# Substitutions in a nanobody against a Ref family nuclease

Target, a Ref family recombination enhancement nuclease from Gammaproteobacteria: MSRKQKTKTEKQHLADVAELGCIACRMDGFIEFGECQATPHHITTGKGMGEMRSDFETIPLCYEHHQGKTISVHGTPEKFRMTFGKETDLLELTKQDLKELRAQKIGG

Starting nanobody (each chain is numbered sequentially): EVQLVESGGGLVQPGGSLRLSCAASGRTSGIIFMGWYRQAPGKGRELVAGIGTILGGTGYADSVKGRFTISRDNAKNTLYLQMNSLRPEDTAVYYCAFDKPIFDYTDEEGYVYWGQGTLVTVSS

Co-folded model of the target and the binder:
């Protein structure tokens, strides 16, 4: 599949997701928004085969929770799910966090 | 600094039941995941059942769903595995393991505390 160039809205959404910081680190209760550097992870749960991944269906994960050996979505997916929940649940939390982040930028 | 001691293993006939216990001592605060793993002869160690402590979510390997139940007693710092309808292919050494948060680890401690294991043999 050829790669499609992202729109400004898609780029801004991914930047906002990354700005939240790793959702798994934050659920541990250790850090606030913006701590623990993260990249957007496109969820795979709830998607049919062949359906394009949406940049709006991303959750923020640090390297260790994204691809690490101990507890991560790719390295140990069931352990990750048991600890932090389903990707779809984390997506809903991410949407809630994005609303809060964006409100702080406007009202703050 | 966390010590884990498994117990409850033994010899049981197919169709029988066993309850494994994992008693934890030492500094058990901050643990984010607790699980039972097993290793059969000639195979790798596999996660059988687990509990996340943040959300309390549980999960099971497909081979044991409906037959095994994981539970915990926070007051006693004990993790349990109730194993029902046991089969010969459940024969393995069973280990409990407790995970710390990844950013709370040191190189010397590692990420996971392991017990010594308890043998379960399912045989006629």
């Amino acid at each position: 599949m050829s790669r499609k160039q992202k729109t400004k809205t898609e780029k801004q959404h991914l930047a906002d997701v990354a700005e939240l910081g790793c959702i798994a680190c934050r659920m541990d209760g250790f850090i606030e928004f913006g701590e623990c550097q993260a990249t957007p992870h496109h969820i795979t749960t709830g998607k049919g085969m062949g359906e394009m991944r949406s940049d709006f269906e991303t959750i923020p994960l640090c390297y260790e929770h994204h691809q690490g050996k101990t507890i991560s979505v790719h390295g140990t997916p069931e352990k990750f799910r048991m600890t932090f929940g389903k990707e779809t649940d984390l997506l809903e939390l991410t949407k809630q966090d994005l609303k809060e982040l964006r409100a702080q930028k406007i009202g703050g | 600094e966390v010590q884990l001691v498994e117990s409850g293993g033994g010899l049981v006939q197919p169709g029988g039941s066993l309850r494994l216990s994992c008693a934890a001592s030492g500094r058990t605060s901050g643990i984010i995941f607790m699980g039972w793993y097993r290793q059969a002869p000639g195979k790798g160690r596999e996660l059988v059942a687990g509990i996340g402590t943040i959300l309390g979510g549980t999960g099971y390997a497909d081979s044991v769903k409906g037959r095994f139940t994981i539970s915990r007693d926070n007051a006693k710092n004990t993790l349990y595995l109730q194993m029902n309808s046991l089969r010969p292919e459940d024969t393995a050494v069973y280990y409990c393991a407790f995970d710390k948060p990844i950013f709370d680890y040191t190189d010397e401690e590692g990420y996971v505390y392991w017990g010594q294991g308890t043998l379960v043999t399912v045989s006629s």

All structures and binding effects described here are computed, not measured.

## 1. Gly52Asp

Given Gly52Asp, the binder is predicted to bind much worse than the starting design, our initial baseline. Gly52, in CDR2, only grazes target Met82 and Thr83, and the variant has no reliable pose. Glycine has no side chain, so its sparse contact may mark a tight fit with no room for a carboxylate.

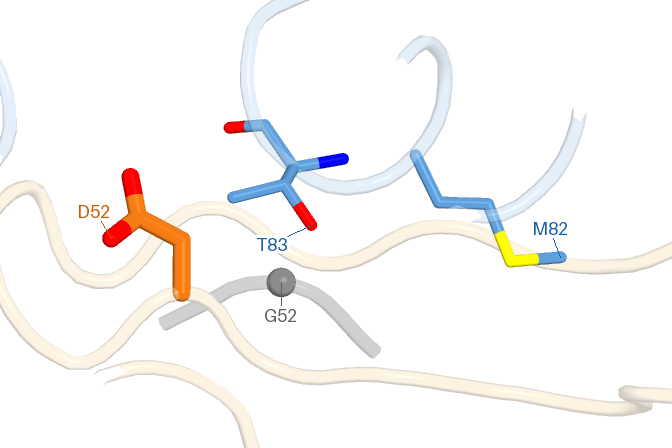
Gly52Asp beside target Met82 and Thr83, with the old side chain gray, the new one orange and target residues blue. The close-ups each come from a single predicted structure, whose polar contacts are dashed; the discussion ignores those that don't recur across predictions.

## 2. Gly52Val

The predicted effect of Gly52Val on binding is a large reduction from the baseline. Valine is nonpolar and could in principle suit target Met82, yet no convincing complex emerges. Charge alone therefore seems not to explain step 1, and bulk or backbone shape is the likelier problem.

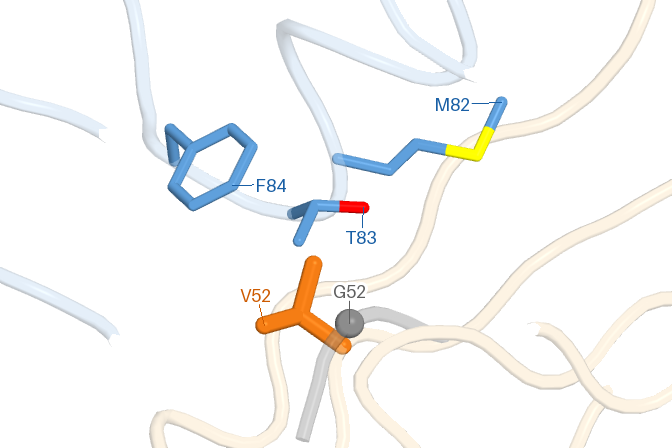
Gly52Val overlaid on the baseline pose, near target Met82, Thr83 and Phe84.

## 3. Gly59Gln

With Gly59Gln, the binder is a much weaker predicted hit than the baseline. This CDR2 glycine lies lightly against target Arg81 and Met82. Glutamine offers hydrogen-bonding groups, but the variant cannot be placed with confidence, perhaps because its side chain crowds the target helix.

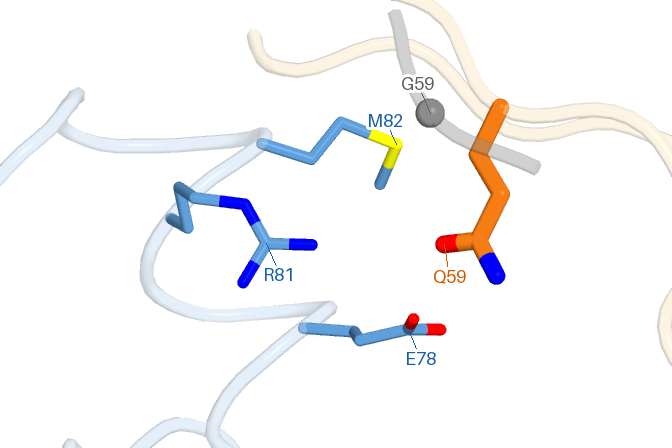
Gly59Gln with target Glu78, Arg81 and Met82.

## 4. Phe33Glu/Ile54Met/Phe103His

If the binder receives Phe33Glu/Ile54Met/Phe103His, it is expected to bind far worse. In the baseline, CDR1's Phe33 rests on target Lys79 and Met82, CDR2's Ile54 on Met27, Asp28 and Phe84, and CDR3's Phe103 on Asp28. The variant lacks a dependable pose. Lost nonpolar packing is a plausible cause, but no single substitution can be blamed.

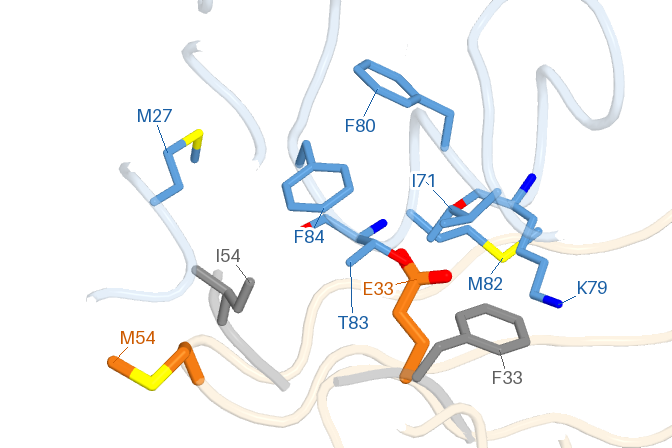
Phe33Glu and Ile54Met overlaid on the baseline pose, near target Met27, Lys79, Met82 and Phe84.

## 5. Gly57Trp/Asp99Trp/Phe103Trp

The computed effect of Gly57Trp/Asp99Trp/Phe103Trp is a steep drop in binding. Gly57 in CDR2 skims target Met82, while in CDR3 Asp99 forms a salt bridge with target Lys79 and Phe103 meets Asp28. The tryptophans add considerable bulk and remove the bridging charge. Either could explain why no clear binding mode remains.

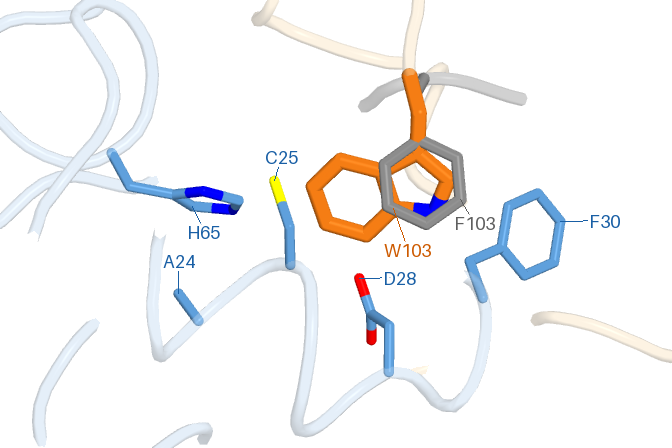
Phe103Trp overlaid on the baseline pose, near target Cys25, Asp28, Phe30 and His65.

## 6. Phe33Tyr

Phe33Tyr makes a weaker predicted hit than the baseline. It adds only a hydroxyl to the ring that lies against target Lys79 and Met82, yet the pose becomes uncertain. The hydroxyl may lack space or a hydrogen-bond partner.

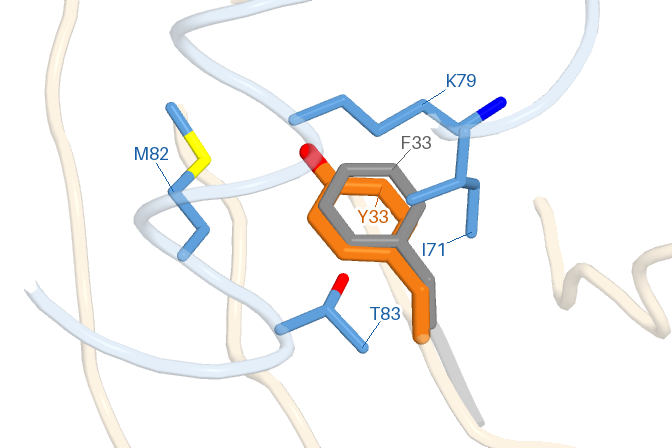
Phe33Tyr among target Ile71, Lys79, Met82 and Thr83.

## 7. Gly50Val

Given Gly50Val, the binder is predicted to bind much worse. Gly50 in CDR2 just brushes target Met82, and valine leaves no trustworthy pose. The methionine may be using the space that glycine leaves open.

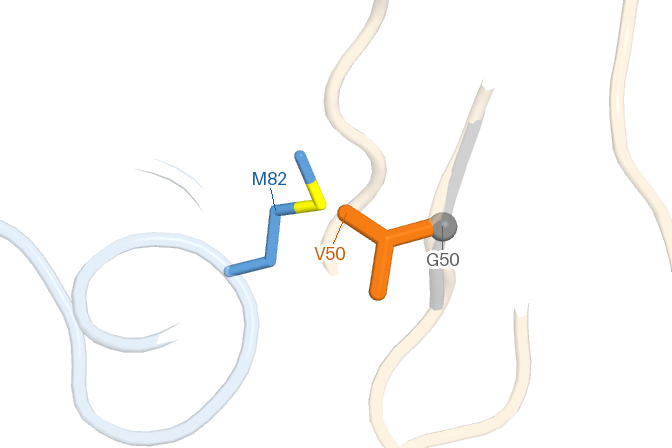
Gly50Val overlaid on the baseline pose, beside target Met82.

## 8. Gly59Ser

The predicted effect of Gly59Ser is a large loss of binding. Serine is far smaller than the glutamine of step 3, but it too gives no settled pose. The approach to target Arg81 and Met82 may be very close, or the binder's backbone may need glycine's conformational freedom.

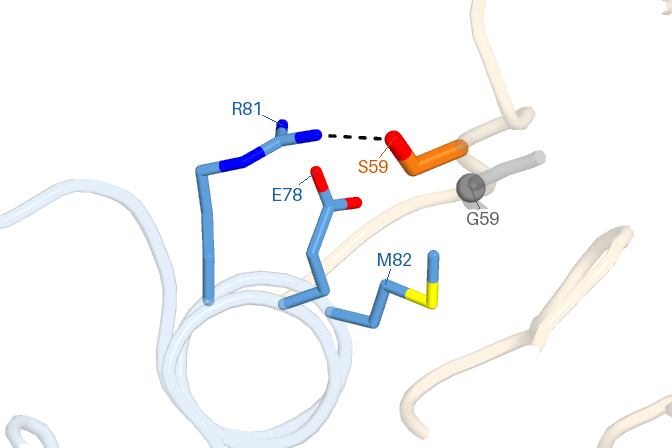
Gly59Ser with target Glu78, Arg81 and Met82.

## 9. Gly52Ala

With Gly52Ala, the binder is a weaker predicted hit, though the loss is milder than with aspartate or valine. Even a methyl group beside target Met82 and Thr83 leaves the pose in doubt. The trend fits a site where the penalty grows with side-chain size.

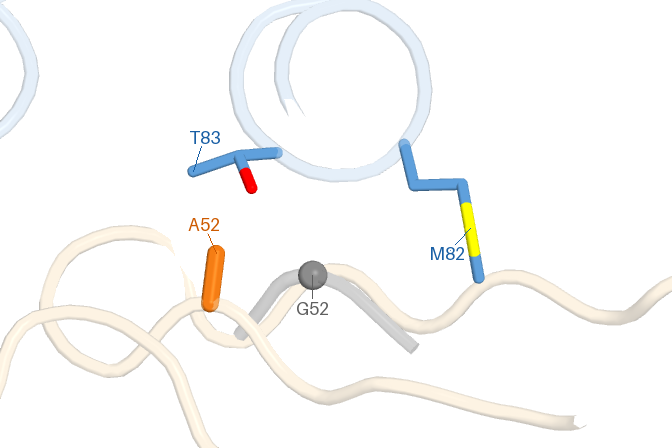
Gly52Ala beside target Met82 and Thr83.

## 10. Ile32Met/Gly52Thr/Ile54Thr

If the binder carries Ile32Met/Gly52Thr/Ile54Thr, it is expected to bind much worse. CDR1's Ile32 normally sits on target Thr83, and Ile54 on Met27, Asp28 and Phe84. No credible complex is found. Threonine resembles valine in shape, so step 2 makes position 52 a suspect, although its effect is not isolated here.

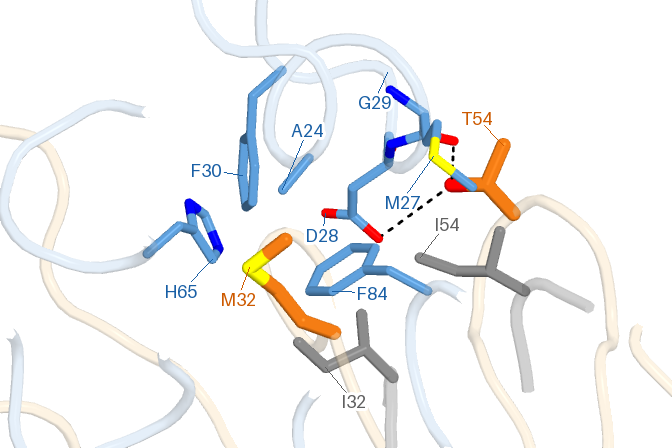
Ile54Thr and Ile32Met, with target residues including Met27, Asp28 and Phe84.

## 11. Gly50Leu

The computed effect of Gly50Leu is a sharp reduction in binding. Leucine often pairs well with methionine, but the light contact with target Met82 gives way to an unresolved pose. As with valine, suitable chemistry apparently cannot make up for a lack of room.

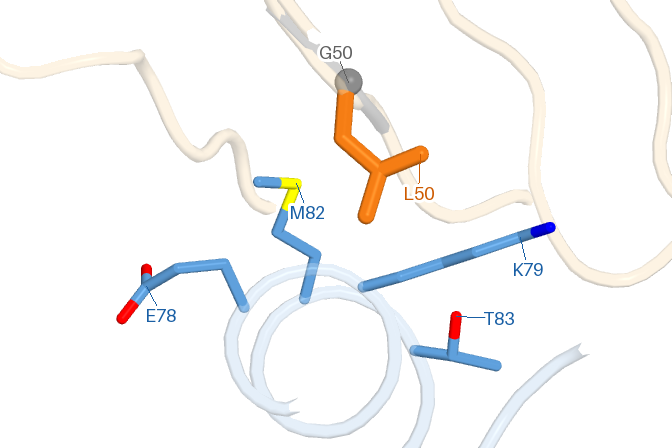
Gly50Leu overlaid on the baseline pose, near target Glu78, Lys79, Met82 and Thr83.

## 12. Phe33Asp

Phe33Asp gives a far weaker predicted hit. Aspartate could in principle pair with target Lys79, but it gives up the ring that covers that lysine and Met82, and no firm pose results. Taken with the tyrosine result, this suggests a preference for a nonpolar ring. The starting design remains the baseline.

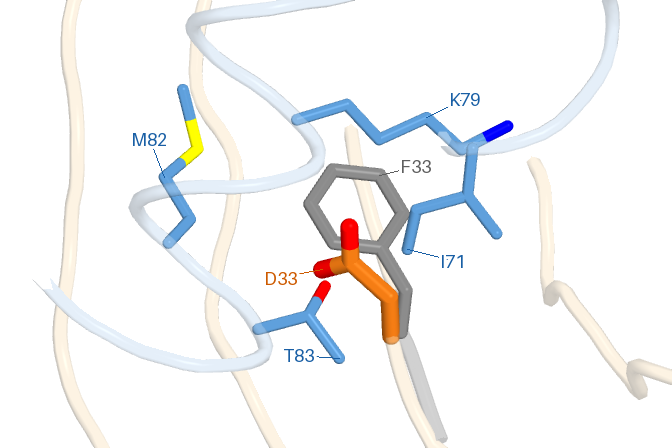
Phe33Asp overlaid on the baseline pose, near target Ile71, Lys79, Met82 and Thr83.

## 13. Val112Gln

Given Val112Gln, the binder is predicted to bind better, and this variant becomes the baseline. Valine in CDR3 grazes target Thr70 and Lys79, whereas glutamine grazes only Lys79. A polar residue may suit the edge of the interface, but the contacts do not explain the gain.

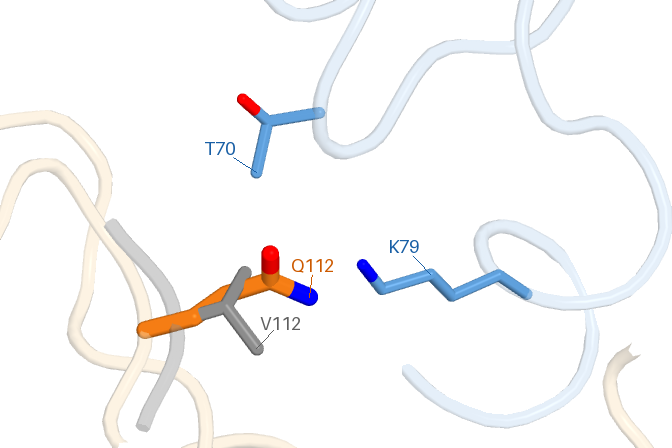
Val112Gln near target Thr70 and Lys79.

## 14. Phe103Leu

The predicted effect of Phe103Leu, judged against the new baseline, is a reduction in binding. The binder's ring lies against target Asp28, while the smaller leucine meets Cys25 instead. That exchange seems unfavorable in this background, though the contacts give no clear reason. Phe103 stays.

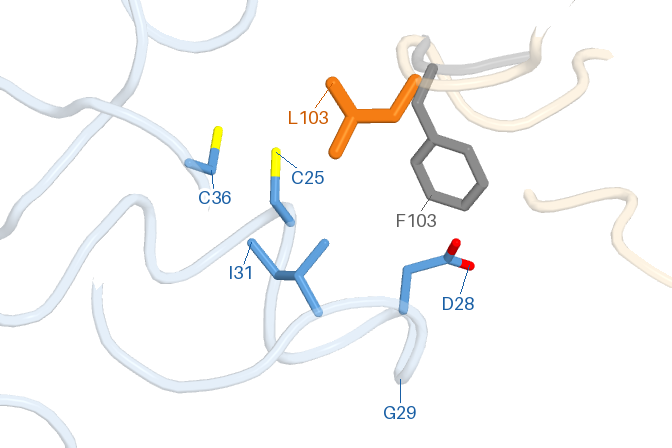
Phe103Leu with target residues including Cys25, Asp28 and Gly29.

## 15. Pro101Ser

With Pro101Ser, the binder is a stronger predicted hit and becomes the baseline. Proline in CDR3 merely rests against target Asp28, whereas serine hydrogen-bonds to it. Giving this acidic residue a polar partner probably helps. Other contacts shift too: binder Ile54 gains target Thr83 and Phe103 gains Cys25, while Ile102 loses Glu64.

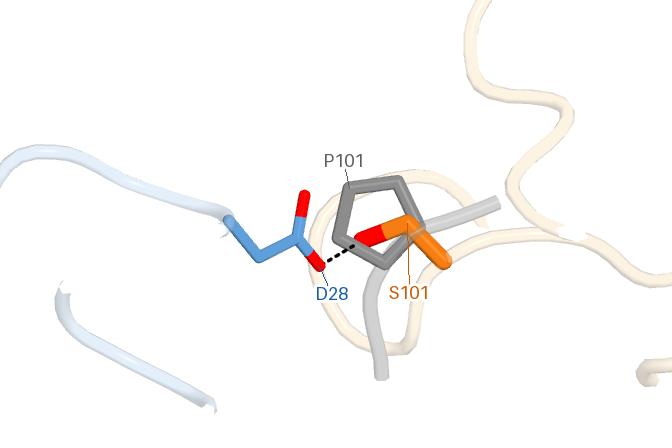
Pro101Ser beside target Asp28.

## 16. Phe103Leu

If the binder now receives Phe103Leu, it is expected to bind about as well as the baseline, which is kept. Phenylalanine contacts target Cys25, Asp28 and Gly29. Leucine retains only Asp28, but binder Ile102 recovers target Glu64, perhaps compensating. The contrast with step 14 suggests that this substitution's effect depends on the surrounding loop, which now contains Ser101.

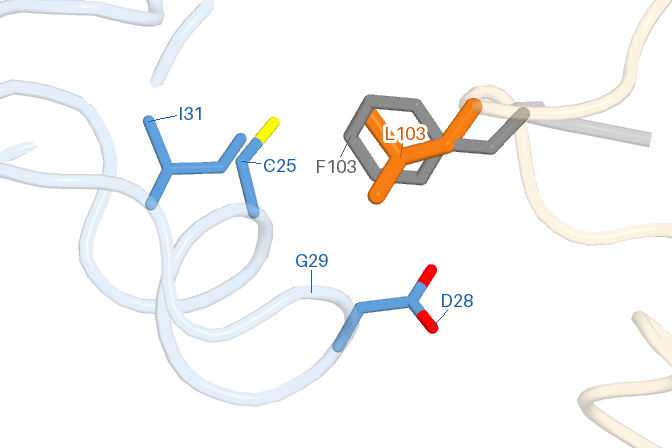
Phe103Leu with target Cys25, Asp28, Gly29 and Ile31.

## 17. Gly57Leu/Phe103Leu/Asp107Pro

The computed effect of Gly57Leu/Phe103Leu/Asp107Pro is an improvement in binding, and all three enter the baseline. Leu57 makes solid nonpolar contact with target Met82, which glycine only skimmed. Leu103 meets target Phe30 in place of Cys25, Asp28 and Gly29. Position 107 in CDR3 has no persistent target contact before or after, though proline could stiffen the loop.

Elsewhere, binder Leu47 gains target Lys79, Asp99 gains Ile71 and Ile102 gains Cys25, while Ile54 loses Thr83. Since Phe103Leu alone is neutral in step 16, the gain probably involves one or both of the other substitutions, but their shares cannot be separated.

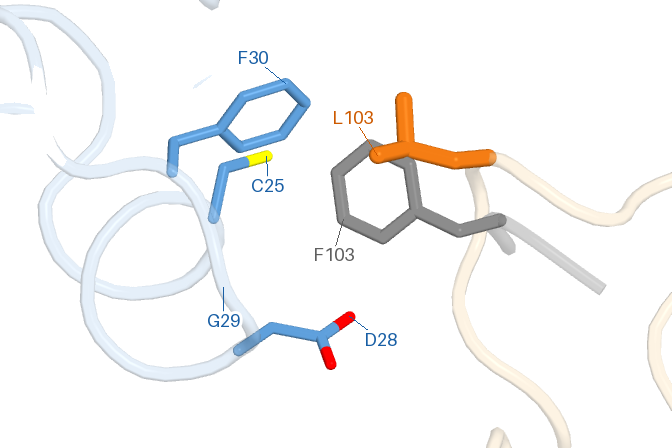
Phe103Leu with target Cys25, Asp28, Gly29 and Phe30.

## 18. Gln112Glu

Gln112Glu gives a predicted hit comparable to the baseline, so glutamine stays. One might expect glutamate to pair with target Lys79, which glutamine grazes, but it settles against Thr70 instead. An opposite charge nearby does not guarantee a salt bridge.

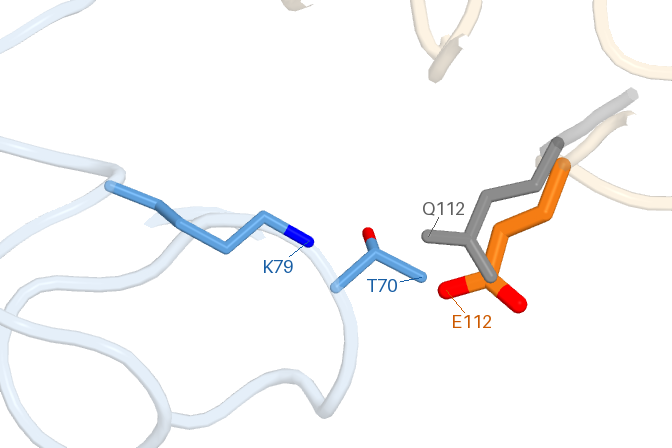
Gln112Glu near target Thr70 and Lys79.

## 19. Ile32Asp/Phe33Trp/Leu57Phe

Given Ile32Asp/Phe33Trp/Leu57Phe, the binder is predicted to bind far worse than the baseline. Asp32 keeps target Thr83 but loses Ile71 and brings its negative charge close to target Asp28. Trp33 keeps Lys79 and Met82 but also loses Ile71. Phe57 holds Met82 and reaches Gly85, and binder Thr58 gains a backbone hydrogen bond to target Arg81.

Meanwhile, binder Tyr37 loses its hydrogen bond to target Lys79, Leu47 leaves that lysine, and Asp99 leaves Ile71. Repulsion and looser packing plausibly outweigh the new contacts, though no substitution is isolated.

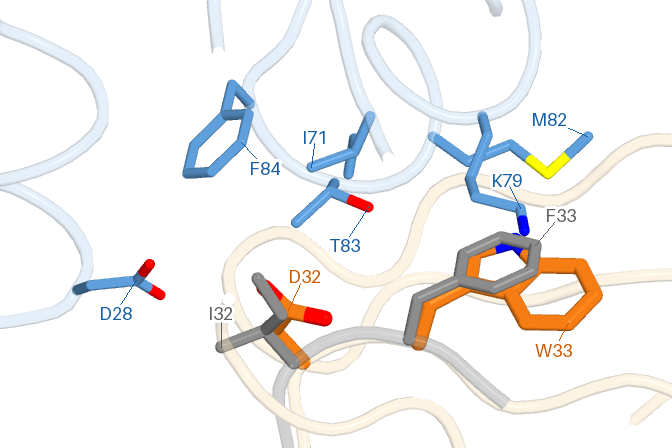
Phe33Trp and Ile32Asp, with target residues including Asp28, Ile71, Lys79 and Met82.

## The resulting design

The best design is the baseline from step 17, carrying Gly57Leu/Pro101Ser/Phe103Leu/Asp107Pro/Val112Gln. It is predicted to bind far better than the starting design, with moderate confidence in its modelled interface.

Final sequence: EVQLVESGGGLVQPGGSLRLSCAASGRTSGIIFMGWYRQAPGKGRELVAGIGTILGLTGYADSVKGRFTISRDNAKNTLYLQMNSLRPEDTAVYYCAFDKSILDYTPEEGYQYWGQGTLVTVSS

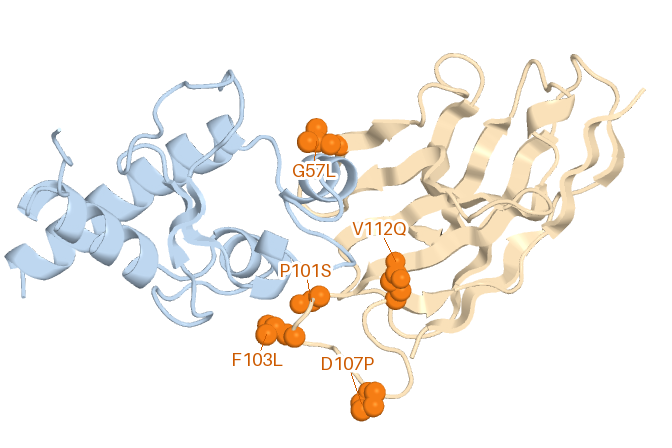
The whole final complex, with the target pale blue, the binder pale orange and side chains that differ from the start as orange spheres.

## What this target wants

The predictions favor nonpolar cover for the target's helical surface around Met82 and Phe84. Binder Phe33 and Leu57 meet Met82, Ile54 and Leu55 meet Met27 and Phe84, and Ile32 meets Thr83. Ile32 and Phe33 also reach Ile71 in a target loop. From CDR3, Ile102 covers target Cys25, Glu64 and His65, Leu103 meets Phe30, and Tyr111 lies on Glu64 and Thr70. Several of these binder residues are never varied alone, so their importance is inferred from the pose.

The favored design also supplies polar partners. Target Lys79 takes a salt bridge from Asp99 and a hydrogen bond from framework Tyr37, with Leu47 alongside. Target Asp28 suits the small hydroxyl side chain of Ser101. At binder position 112, glutamine is preferred to valine, and glutamate does about as well as glutamine.

The predictions favor keeping binder Gly50, Gly52 and Gly59, where every tested replacement lowers modelled binding, although the nearby position 57 accepts leucine. They also argue against tyrosine or an acid in place of Phe33 and, more tentatively, against a negative charge at binder position 32, close to target Asp28.